# Antibody mutations against an HMA domain-containing protein from Microvirga

Target, the Microvirga HMA domain-containing protein: MYSLHIPKMSCGGCLGTVTRAIAAVDPQARVEGDLERRIVRVETSASEATLLAALKECGYPAAPLHPAVN

Starting antibody Fv, with heavy (HC) and light (LC) chains each numbered sequentially: VH: EVQLVQSGAEVKKPGESLRISCKGSGYTFTDHYIEWVRQMPGKGLEWMGDIYPDSSLTTYSPSFQGHVTISADKSISTAYLQWSSLKASDTAMYYCARNGGQGDKYFAYWGQGTLVTVSS VL: DIVMTQTPLSLPVTPGEPASISCKSSQSLYDSYKGKNGLTWYLQKPGQSPQLLIYWASSRASGVPDRFSGSGSGTDFTLKISRVEAEDVGVYYCQNTYDQPETFGQGTKLEIK

This is the structural model for those sequences.
Amino acid sequence: MYSLHIPKMSCGGCLGTVTRAIAAVDPQARVEGDLERRIVRVETSASEATLLAALKECGYPAAPLHPAVN
Amino acid sequence: EVQLVQSGAEVKKPGESLRISCKGSGYTFTDHYIEWVRQMPGKGLEWMGDIYPDSSLTTYSPSFQGHVTISADKSISTAYLQWSSLKASDTAMYYCARNGGQGDKYFAYWGQGTLVTVSS
Amino acid sequence: DIVMTQTPLSLPVTPGEPASISCKSSQSLYDSYKGKNGLTWYLQKPGQSPQLLIYWASSRASGVPDRFSGSGSGTDFTLKISRVEAEDVGVYYCQNTYDQPETFGQGTKLEIK
């Protein structure tokens, strides 16, 4: 599971574009968007680097969120 | 009060490098995209690209990808637009702008502009 | 990319008369999540930086006179000036502010005839 901050993702159309870009990398990926925080959570077998590259290419560059340590 | 203050006018020759700046004040610099806009003499506005300074996320218009570099130094609340090799066609007014709020895409605040003149 | 098309490109107006500028987008700018259209208008007065006039299609920016109004939804948007004043001279730009890339229209030059 990856959590990614996508500061440009502020609209439903934006989330749709992001979701399609991730699906192009891994059609089995599950994507959950939070438009208020501009965060996506992605369950995928694809690497983080592959996700970040795809998101940058479609115009929605992302930064990994720092995972909390419990 | 939000202000964007750009560096002064430049006169350059083709092939020279240049970096112009945009300093933001009156807000949390890292929380907002800085947008760059070109206006060629007598022409309209062209979006060039932007940067989110917190994580240095950049986006370029296809027309400008590979031709300019956008960067920021968040320790001094400053964004940059840079050319490694200027062309005469880079002669233009360059604006920086800030969006209206986190997530809003409209350009609420504009710098005063930096005139770049590139001539032989 | 969303293409923004403004008409007219040149708009000579007699002072005191209304003016209307059209902006059409190649795709809908309606955000069902926010219930608003991501369409923005700017004015660039001669020798000045652009300034925000209208955001979210119909919201006036701070300090903008109420003779300016924006309307429209989807792909068709209009900026109206109810009574043109000499200070309204300049170039008006619409912009897609719904989805990236946030492209501009070509501009409409408003001038006093």

All structures and binding outcomes described here are computational predictions, and none has been measured in an experiment.

## Design 1: HC Asp50 to Asn, HC Leu57 to Phe, HC Gly103 to Asn and LC Asp31 to Gly

Looking at these four mutations together, the predicted binding verdict is strongly unfavorable relative to the starting antibody, which serves as the first template. In the template, HC Asp50 forms a salt bridge with target Lys8, and HC Leu57 lies against target Pro7, Pro61, Ala62 and Ala63. The backbone of HC Gly103 hydrogen-bonds to target Ser10, while LC Asp31 rests on target Cys11.

The mutations remove two negative charges, enlarge a hydrophobic side chain and replace a flexible glycine. The mutant has no reliably placed complex, and the loss cannot be assigned to any one change. The template is retained.

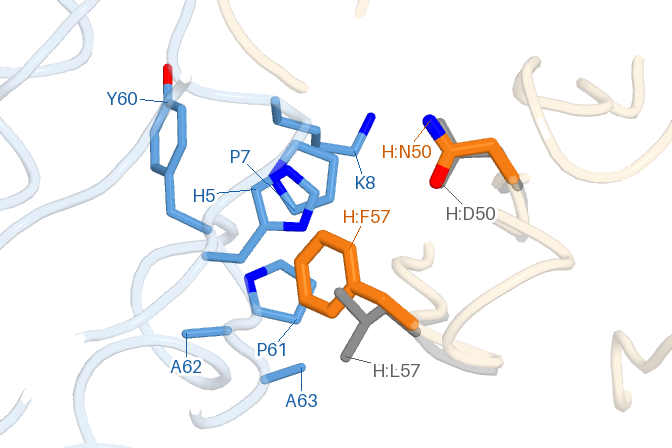
HC Leu57 to Phe and HC Asp50 to Asn are overlaid on the template pose near target Pro7, Lys8 and Pro61, with old side chains gray, new ones orange and target residues blue. The close-ups each come from a single predicted structure, whose polar contacts are dashed; the text goes by what most predictions agree on, which may be fewer bonds.

## Design 2: HC Thr59 to Val

This mutant is classified as strongly affinity-reducing in the prediction. HC Thr59, in CDR-H2, packs against target Lys8. Valine has nearly the same shape, with a methyl group in place of the hydroxyl, yet the model can no longer settle on a binding arrangement. The original packing contact does not explain so large an effect, and the template is unchanged.

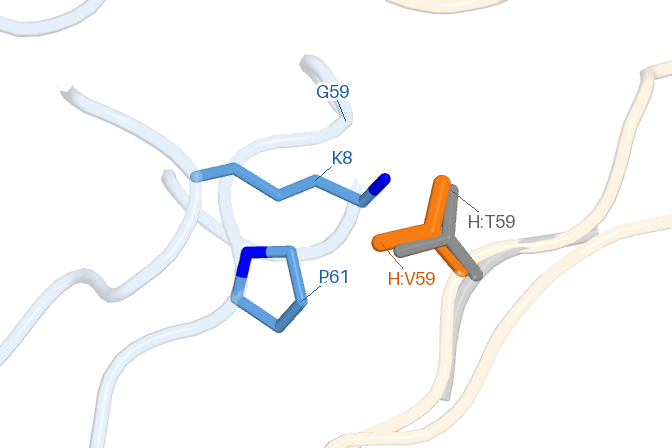
HC Thr59 to Val is overlaid on the template pose beside target Lys8, Gly59 and Pro61.

## Design 3: HC Asp50 to Ile

Our calculations indicate that HC Asp50 to Ile strongly disfavors complex formation. Asp50, also in CDR-H2, is one of two acidic residues paired with target Lys8, the other being LC Glu102. Isoleucine is branched and nonpolar, so in this template it may leave the lysine's charge poorly compensated. No dependable pose is available to check that inference, and the mutation is dropped.

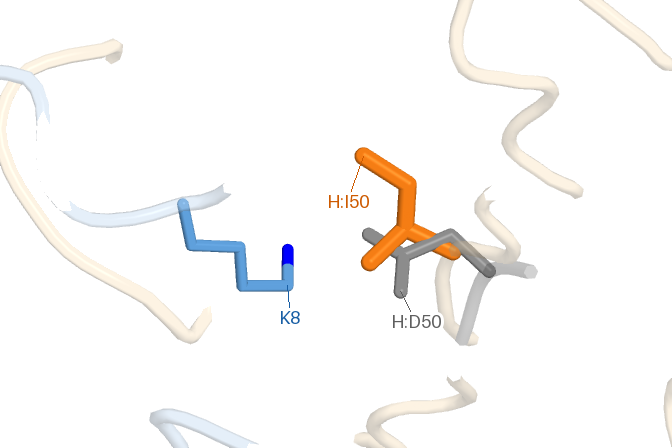
HC Asp50 to Ile is overlaid on the template pose next to target Lys8.

## Design 4: HC Thr59 to Trp

For HC Thr59 to Trp, the computed binding verdict is favorable. Where threonine packs against target Lys8, tryptophan hydrogen-bonds to the backbone of target Lys56 and lies on target Gly59 and Pro61. An indole seems well suited to this patch, since its flat face can cover glycine and proline while its NH reaches a backbone carbonyl.

Other contacts appear as well. HC Glu35 forms a salt bridge with target Lys8, HC Gln102 hydrogen-bonds to target Arg38, and LC Asp99 packs against target Tyr60. This design becomes the template.

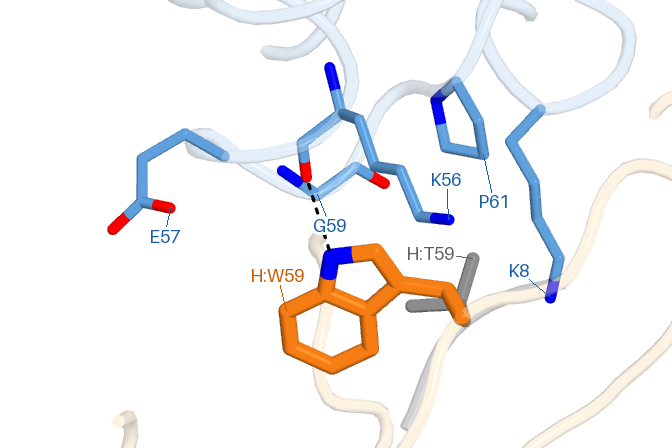
HC Thr59 to Trp is shown with target Lys8, Lys56, Gly59 and Pro61.

## Design 5: LC Lys34 to Asn

The model classifies this mutant as affinity-enhancing. LC Lys34, in CDR-L1, only grazes target Ser10, whereas asparagine forms a hydrogen bond to that residue's backbone. Turning a marginal contact into a defined polar one plausibly accounts for the gain, even though LC Asp99 loses its packing on target Tyr60 and LC Gln100 loses its packing on target Lys8. Asn34 joins HC Trp59 in the template.

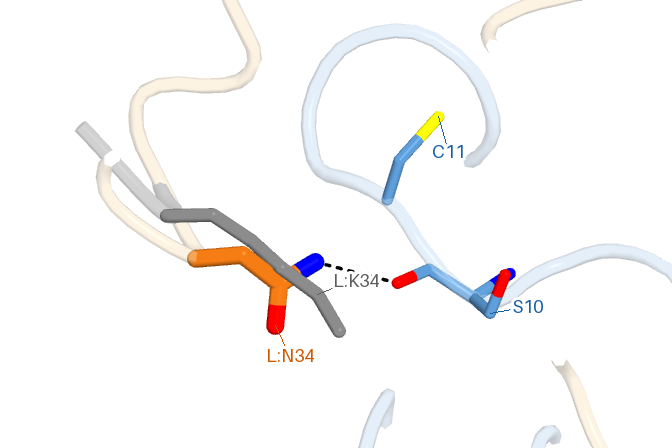
LC Lys34 to Asn is shown beside target Ser10 and Cys11.

## Design 6: HC Tyr33 to Thr

The calculations indicate that HC Tyr33 to Thr strongly disfavors association with the target. This CDR-H1 tyrosine packs against target Pro7 and Lys8, and an aromatic ring is a good partner for both a proline ring and the aliphatic part of a lysine. Threonine is probably too short to replace that surface. The mutant cannot be positioned with confidence, and Tyr33 stays.

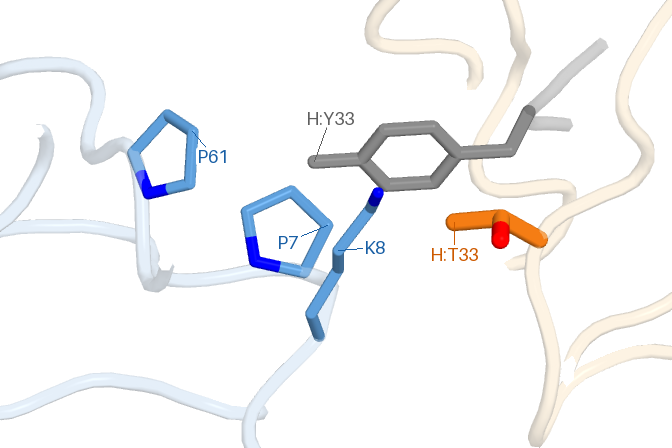
HC Tyr33 to Thr is shown with target Pro7, Lys8 and Pro61.

## Design 7: LC Asp99 to Glu

Looking at LC Asp99 to Glu, the predicted verdict on binding is unfavorable. Asp99, in CDR-L3, hydrogen-bonds to target Tyr60, while glutamate makes only glancing contact with target Thr17 and Tyr60. The charge is the same, so the extra methylene probably carries the carboxylate out of hydrogen-bonding position. Elsewhere, HC Lys105 loses a hydrogen bond to target Ser10 and HC Trp59 gains packing on target Lys56. The template keeps aspartate.

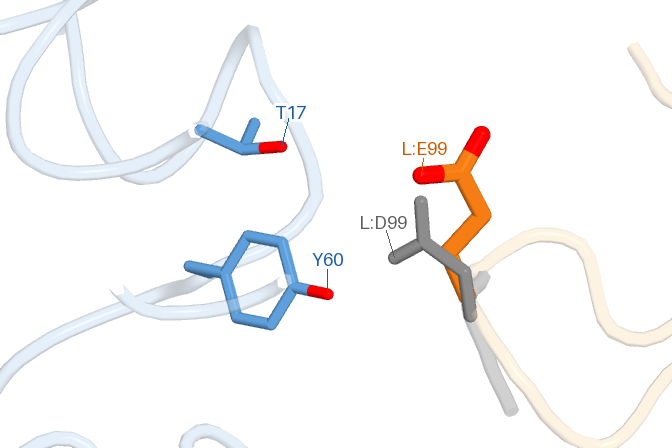
LC Asp99 to Glu is shown near target Thr17 and Tyr60.

## Design 8: HC Asp50 to Tyr, LC Asn34 to Arg, LC Tyr98 to Arg and LC Gln100 to Arg

The predicted classification of this quadruple mutant is strongly affinity-reducing. In the template, HC Asp50 pairs with target Lys8 and LC Tyr98 packs against target Cys11. LC Asn34 and LC Gln100 hydrogen-bond to the backbones of target Ser10 and Gly59, respectively.

Removing an acid and adding three arginines makes the binding surface much more positive, which may be a poor match for a site containing Lys8. However, no trustworthy pose emerges, and the four effects cannot be separated. The template stands.

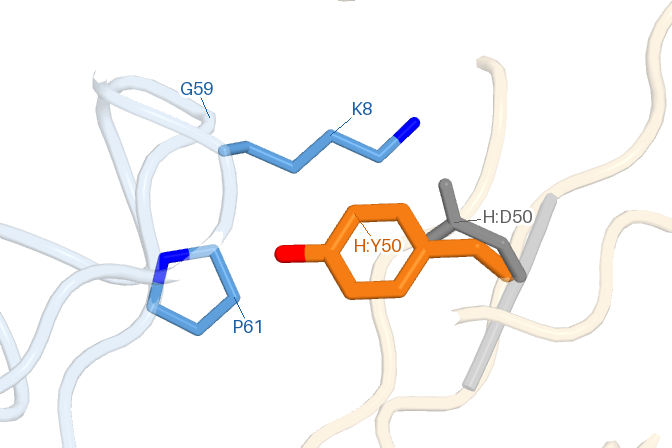
HC Asp50 to Tyr is overlaid on the template pose with target Lys8, Gly59 and Pro61.

## Design 9: LC Gln100 to Met

Our calculations indicate that LC Gln100 to Met is essentially neutral toward complex formation. The CDR-L3 glutamine hydrogen-bonds to the backbone of target Gly59. Methionine gives up that bond but packs against target Lys8, Gly59 and Tyr60, and its own backbone hydrogen-bonds to Tyr60. HC Trp59 also gains packing on target Lys56. The exchanged contacts appear to balance, suggesting that the glutamine amide is dispensable. The mutation is not carried forward.

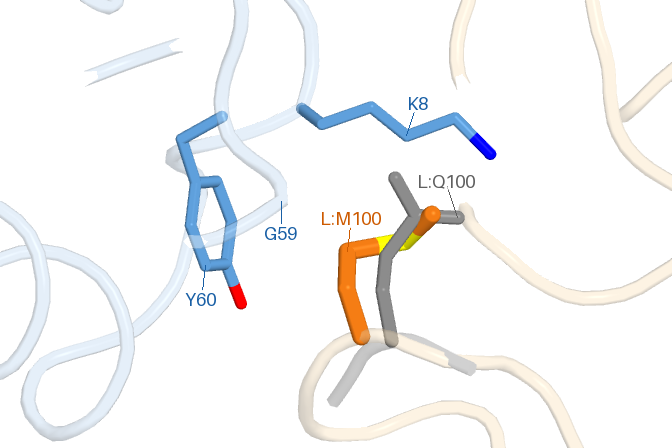
LC Gln100 to Met is shown with target Lys8, Gly59 and Tyr60.

## Design 10: HC Trp59 to Tyr

For HC Trp59 to Tyr, the modelled binding verdict is strongly unfavorable. Tryptophan covers target Gly59 and Pro61 while bonding to the backbone of target Lys56, but the tyrosine mutant yields no convincing complex. Tyrosine is also aromatic and can donate a hydrogen bond, so the position probably depends on the indole's particular size and donor placement. Trp59 remains in the template.

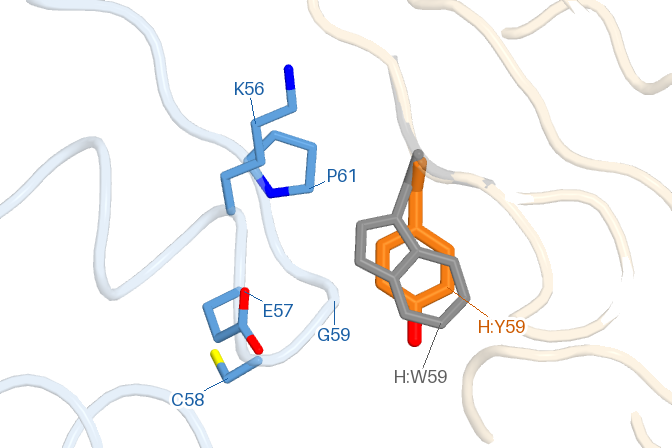
HC Trp59 to Tyr is overlaid on the template pose near target Lys56, Gly59 and Pro61.

## Design 11: HC Asp50 to Tyr, HC Gln102 to Asn, LC Asn34 to Arg and LC Gln100 to Gly

This combination is classified as affinity-enhancing by the model. HC Tyr50 packs against target Lys8 in place of the aspartate's salt bridge, and LC Arg34 preserves the hydrogen bond to the backbone of target Ser10. HC Asn102, in CDR-H3, loses the glutamine's hydrogen bond to target Arg38 and only brushes Arg38 and Ser10. LC Gly100 loses the bond to the backbone of target Gly59 and keeps just a faint contact with target Tyr60.

Around these sites, HC Trp59 gains packing on target Lys56 and LC Tyr98 on target Gly13, while HC Lys105 trades a hydrogen bond to target Ser10 for one to Tyr60. The Asp50 salt bridge may be expendable here because HC Glu35 and LC Glu102 both pair with target Lys8. No single mutation can be credited, and all four enter the template.

Design 8 has the same parent and shares HC Tyr50 and LC Arg34. Its poor outcome therefore probably involves the arginines at LC 98 or 100, although the designs also differ at HC 102.

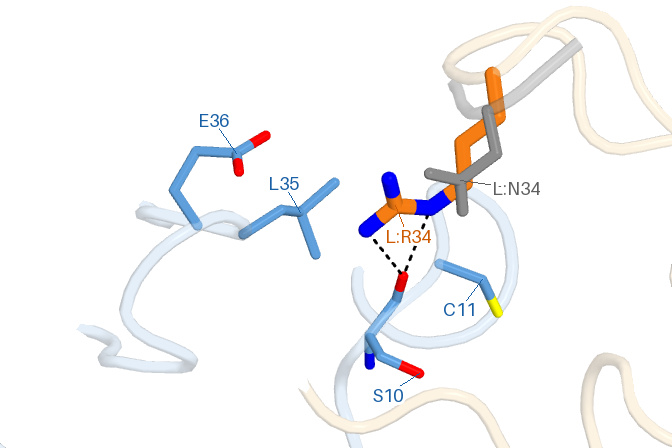
LC Asn34 to Arg is shown with target Ser10, Cys11, Leu35 and Glu36.

## Design 12: HC Leu57 to Tyr

The calculations indicate that HC Leu57 to Tyr strongly disfavors binding. This CDR-H2 leucine fits against a nonpolar patch formed by target Pro7, Pro61, Ala62 and Ala63. A longer, rigid ring may be unable to match that fit, though the mutant gives no reliable pose in which to examine it. The template is kept.

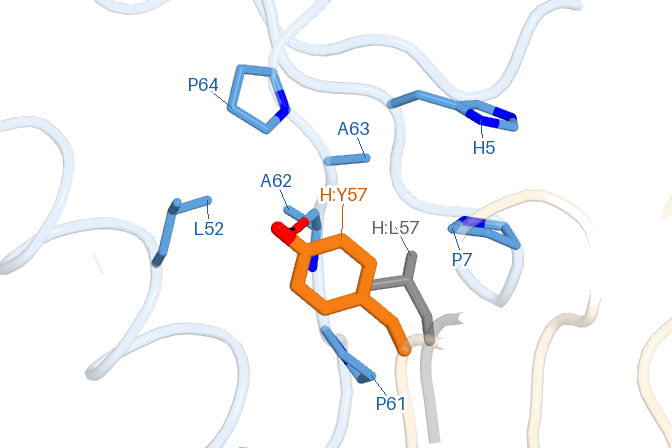
HC Leu57 to Tyr is shown with target Pro7, Pro61, Ala62 and Ala63.

## Design 13: HC Leu57 to Phe

Looking at HC Leu57 to Phe, the predicted binding verdict is strongly unfavorable. Phenylalanine keeps leucine's contacts with target Pro61, Ala62 and Ala63 but loses Pro7. Nearby, HC Trp59 no longer packs against target Lys56 or Pro61. Since phenylalanine lacks tyrosine's hydroxyl, the shared difficulty is probably the ring itself, which seems to disturb the neighboring tryptophan. Leu57 is retained.

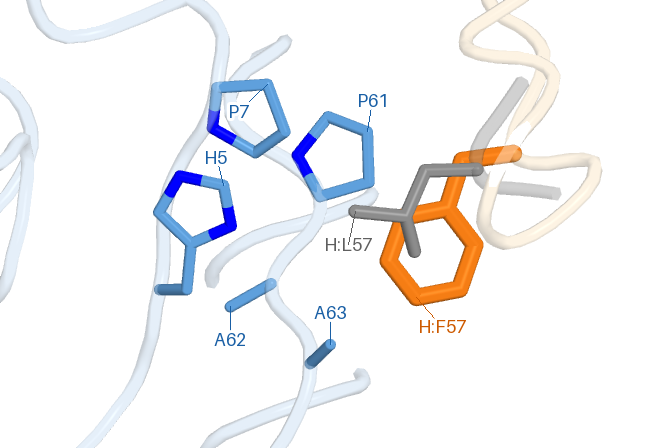
HC Leu57 to Phe is shown beside target Pro7, Pro61, Ala62 and Ala63.

## Design 14: HC Glu35 to Trp, HC Tyr50 to Lys, LC Asp31 to Met and LC Tyr33 to Arg

The computed classification of this mutant is strongly affinity-reducing. In the template, HC Glu35 forms a salt bridge with target Lys8 and HC Tyr50 packs against it. LC Asp31 touches target Cys11 and hydrogen-bonds to the backbone of target Gly12, while LC Tyr33 packs on target Leu35 and hydrogen-bonds to target Glu36.

The mutations remove an acid and add a positive charge beside target Lys8, and they replace two hydrogen-bonding side chains in CDR-L1. Any of these could contribute. The model finds no credible arrangement, and none of the mutations is adopted.

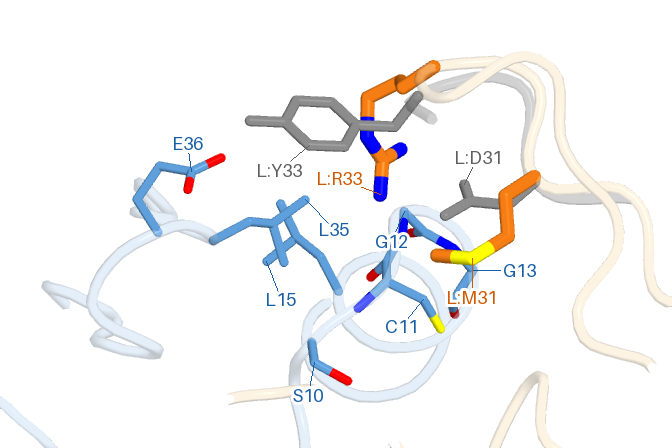
LC Tyr33 to Arg and LC Asp31 to Met are overlaid on the template pose near target Cys11, Gly12, Leu35 and Glu36.

## Design 15: LC Asp31 to Asn

Our calculations indicate that LC Asp31 to Asn strongly disfavors complex formation. Asp31 lies against target Cys11 and accepts a hydrogen bond from the backbone of target Gly12, at the start of a helix. Such sites expose backbone NH groups and often suit a carboxylate. Asparagine keeps the size but removes the charge, suggesting that the charge matters, although the mutant's pose is too uncertain to confirm this. The template is unchanged.

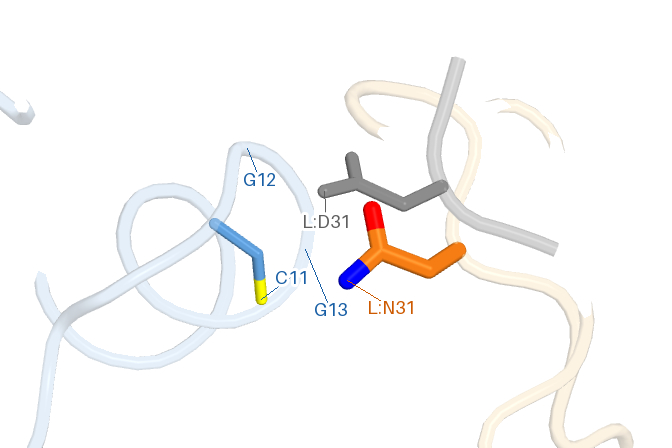
LC Asp31 to Asn is shown with target Cys11, Gly12 and Gly13.

## The resulting antibody

Design 11 is the best overall. It is predicted to bind far better than the starting antibody, with a confidently modelled interface. Its net mutations are HC Asp50 to Tyr, HC Thr59 to Trp, HC Gln102 to Asn, LC Lys34 to Arg and LC Gln100 to Gly.

Final sequence: VH: EVQLVQSGAEVKKPGESLRISCKGSGYTFTDHYIEWVRQMPGKGLEWMGYIYPDSSLTWYSPSFQGHVTISADKSISTAYLQWSSLKASDTAMYYCARNGGNGDKYFAYWGQGTLVTVSS VL: DIVMTQTPLSLPVTPGEPASISCKSSQSLYDSYRGKNGLTWYLQKPGQSPQLLIYWASSRASGVPDRFSGSGSGTDFTLKISRVEAEDVGVYYCQNTYDGPETFGQGTKLEIK

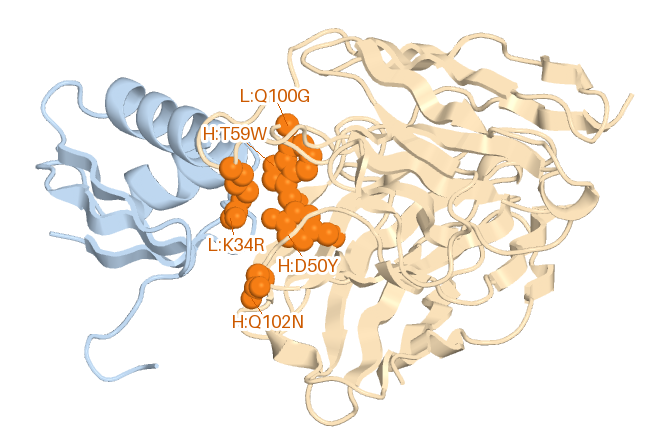
The whole final complex is shown with the target pale blue, the antibody pale orange and the side chains that differ from the start as orange spheres.

## What the predictions favor against this target

The predictions favor surrounding target Lys8 with acids and aromatic rings. HC Glu35 and LC Glu102 supply the salt bridges, HC Tyr33 and Tyr50 supply packing, and HC Lys105 bonds to its backbone. On the neighboring proline-rich surface, they favor a compact aliphatic leucine at HC 57 and a tryptophan at HC 59 that covers target Gly59 and Pro61 and bonds to the Lys56 backbone.

Along target Ser10 to Gly13, the preferred contacts are largely hydrogen bonds to the backbone, made by asparagine or arginine at LC 34, aspartate at LC 31 and tyrosine at LC 98. The backbone of HC Gly103 also bonds to Ser10. The short acid LC Asp99 suits target Thr17 and Tyr60, and LC Tyr33 meets target Leu35 and Glu36, although neither LC tyrosine is tested alone. LC 100 and HC 102 appear less demanding.

The predictions argue against aromatic rings at HC 57, valine or tyrosine at HC 59, threonine at HC 33 and, at least in the starting antibody, isoleucine at HC 50. They also disfavor neutralizing LC Asp31 or lengthening LC Asp99, so even conservative mutations can be costly at this site. Added positive charge around target Lys8 appears best avoided too, though that evidence comes only from combined mutations.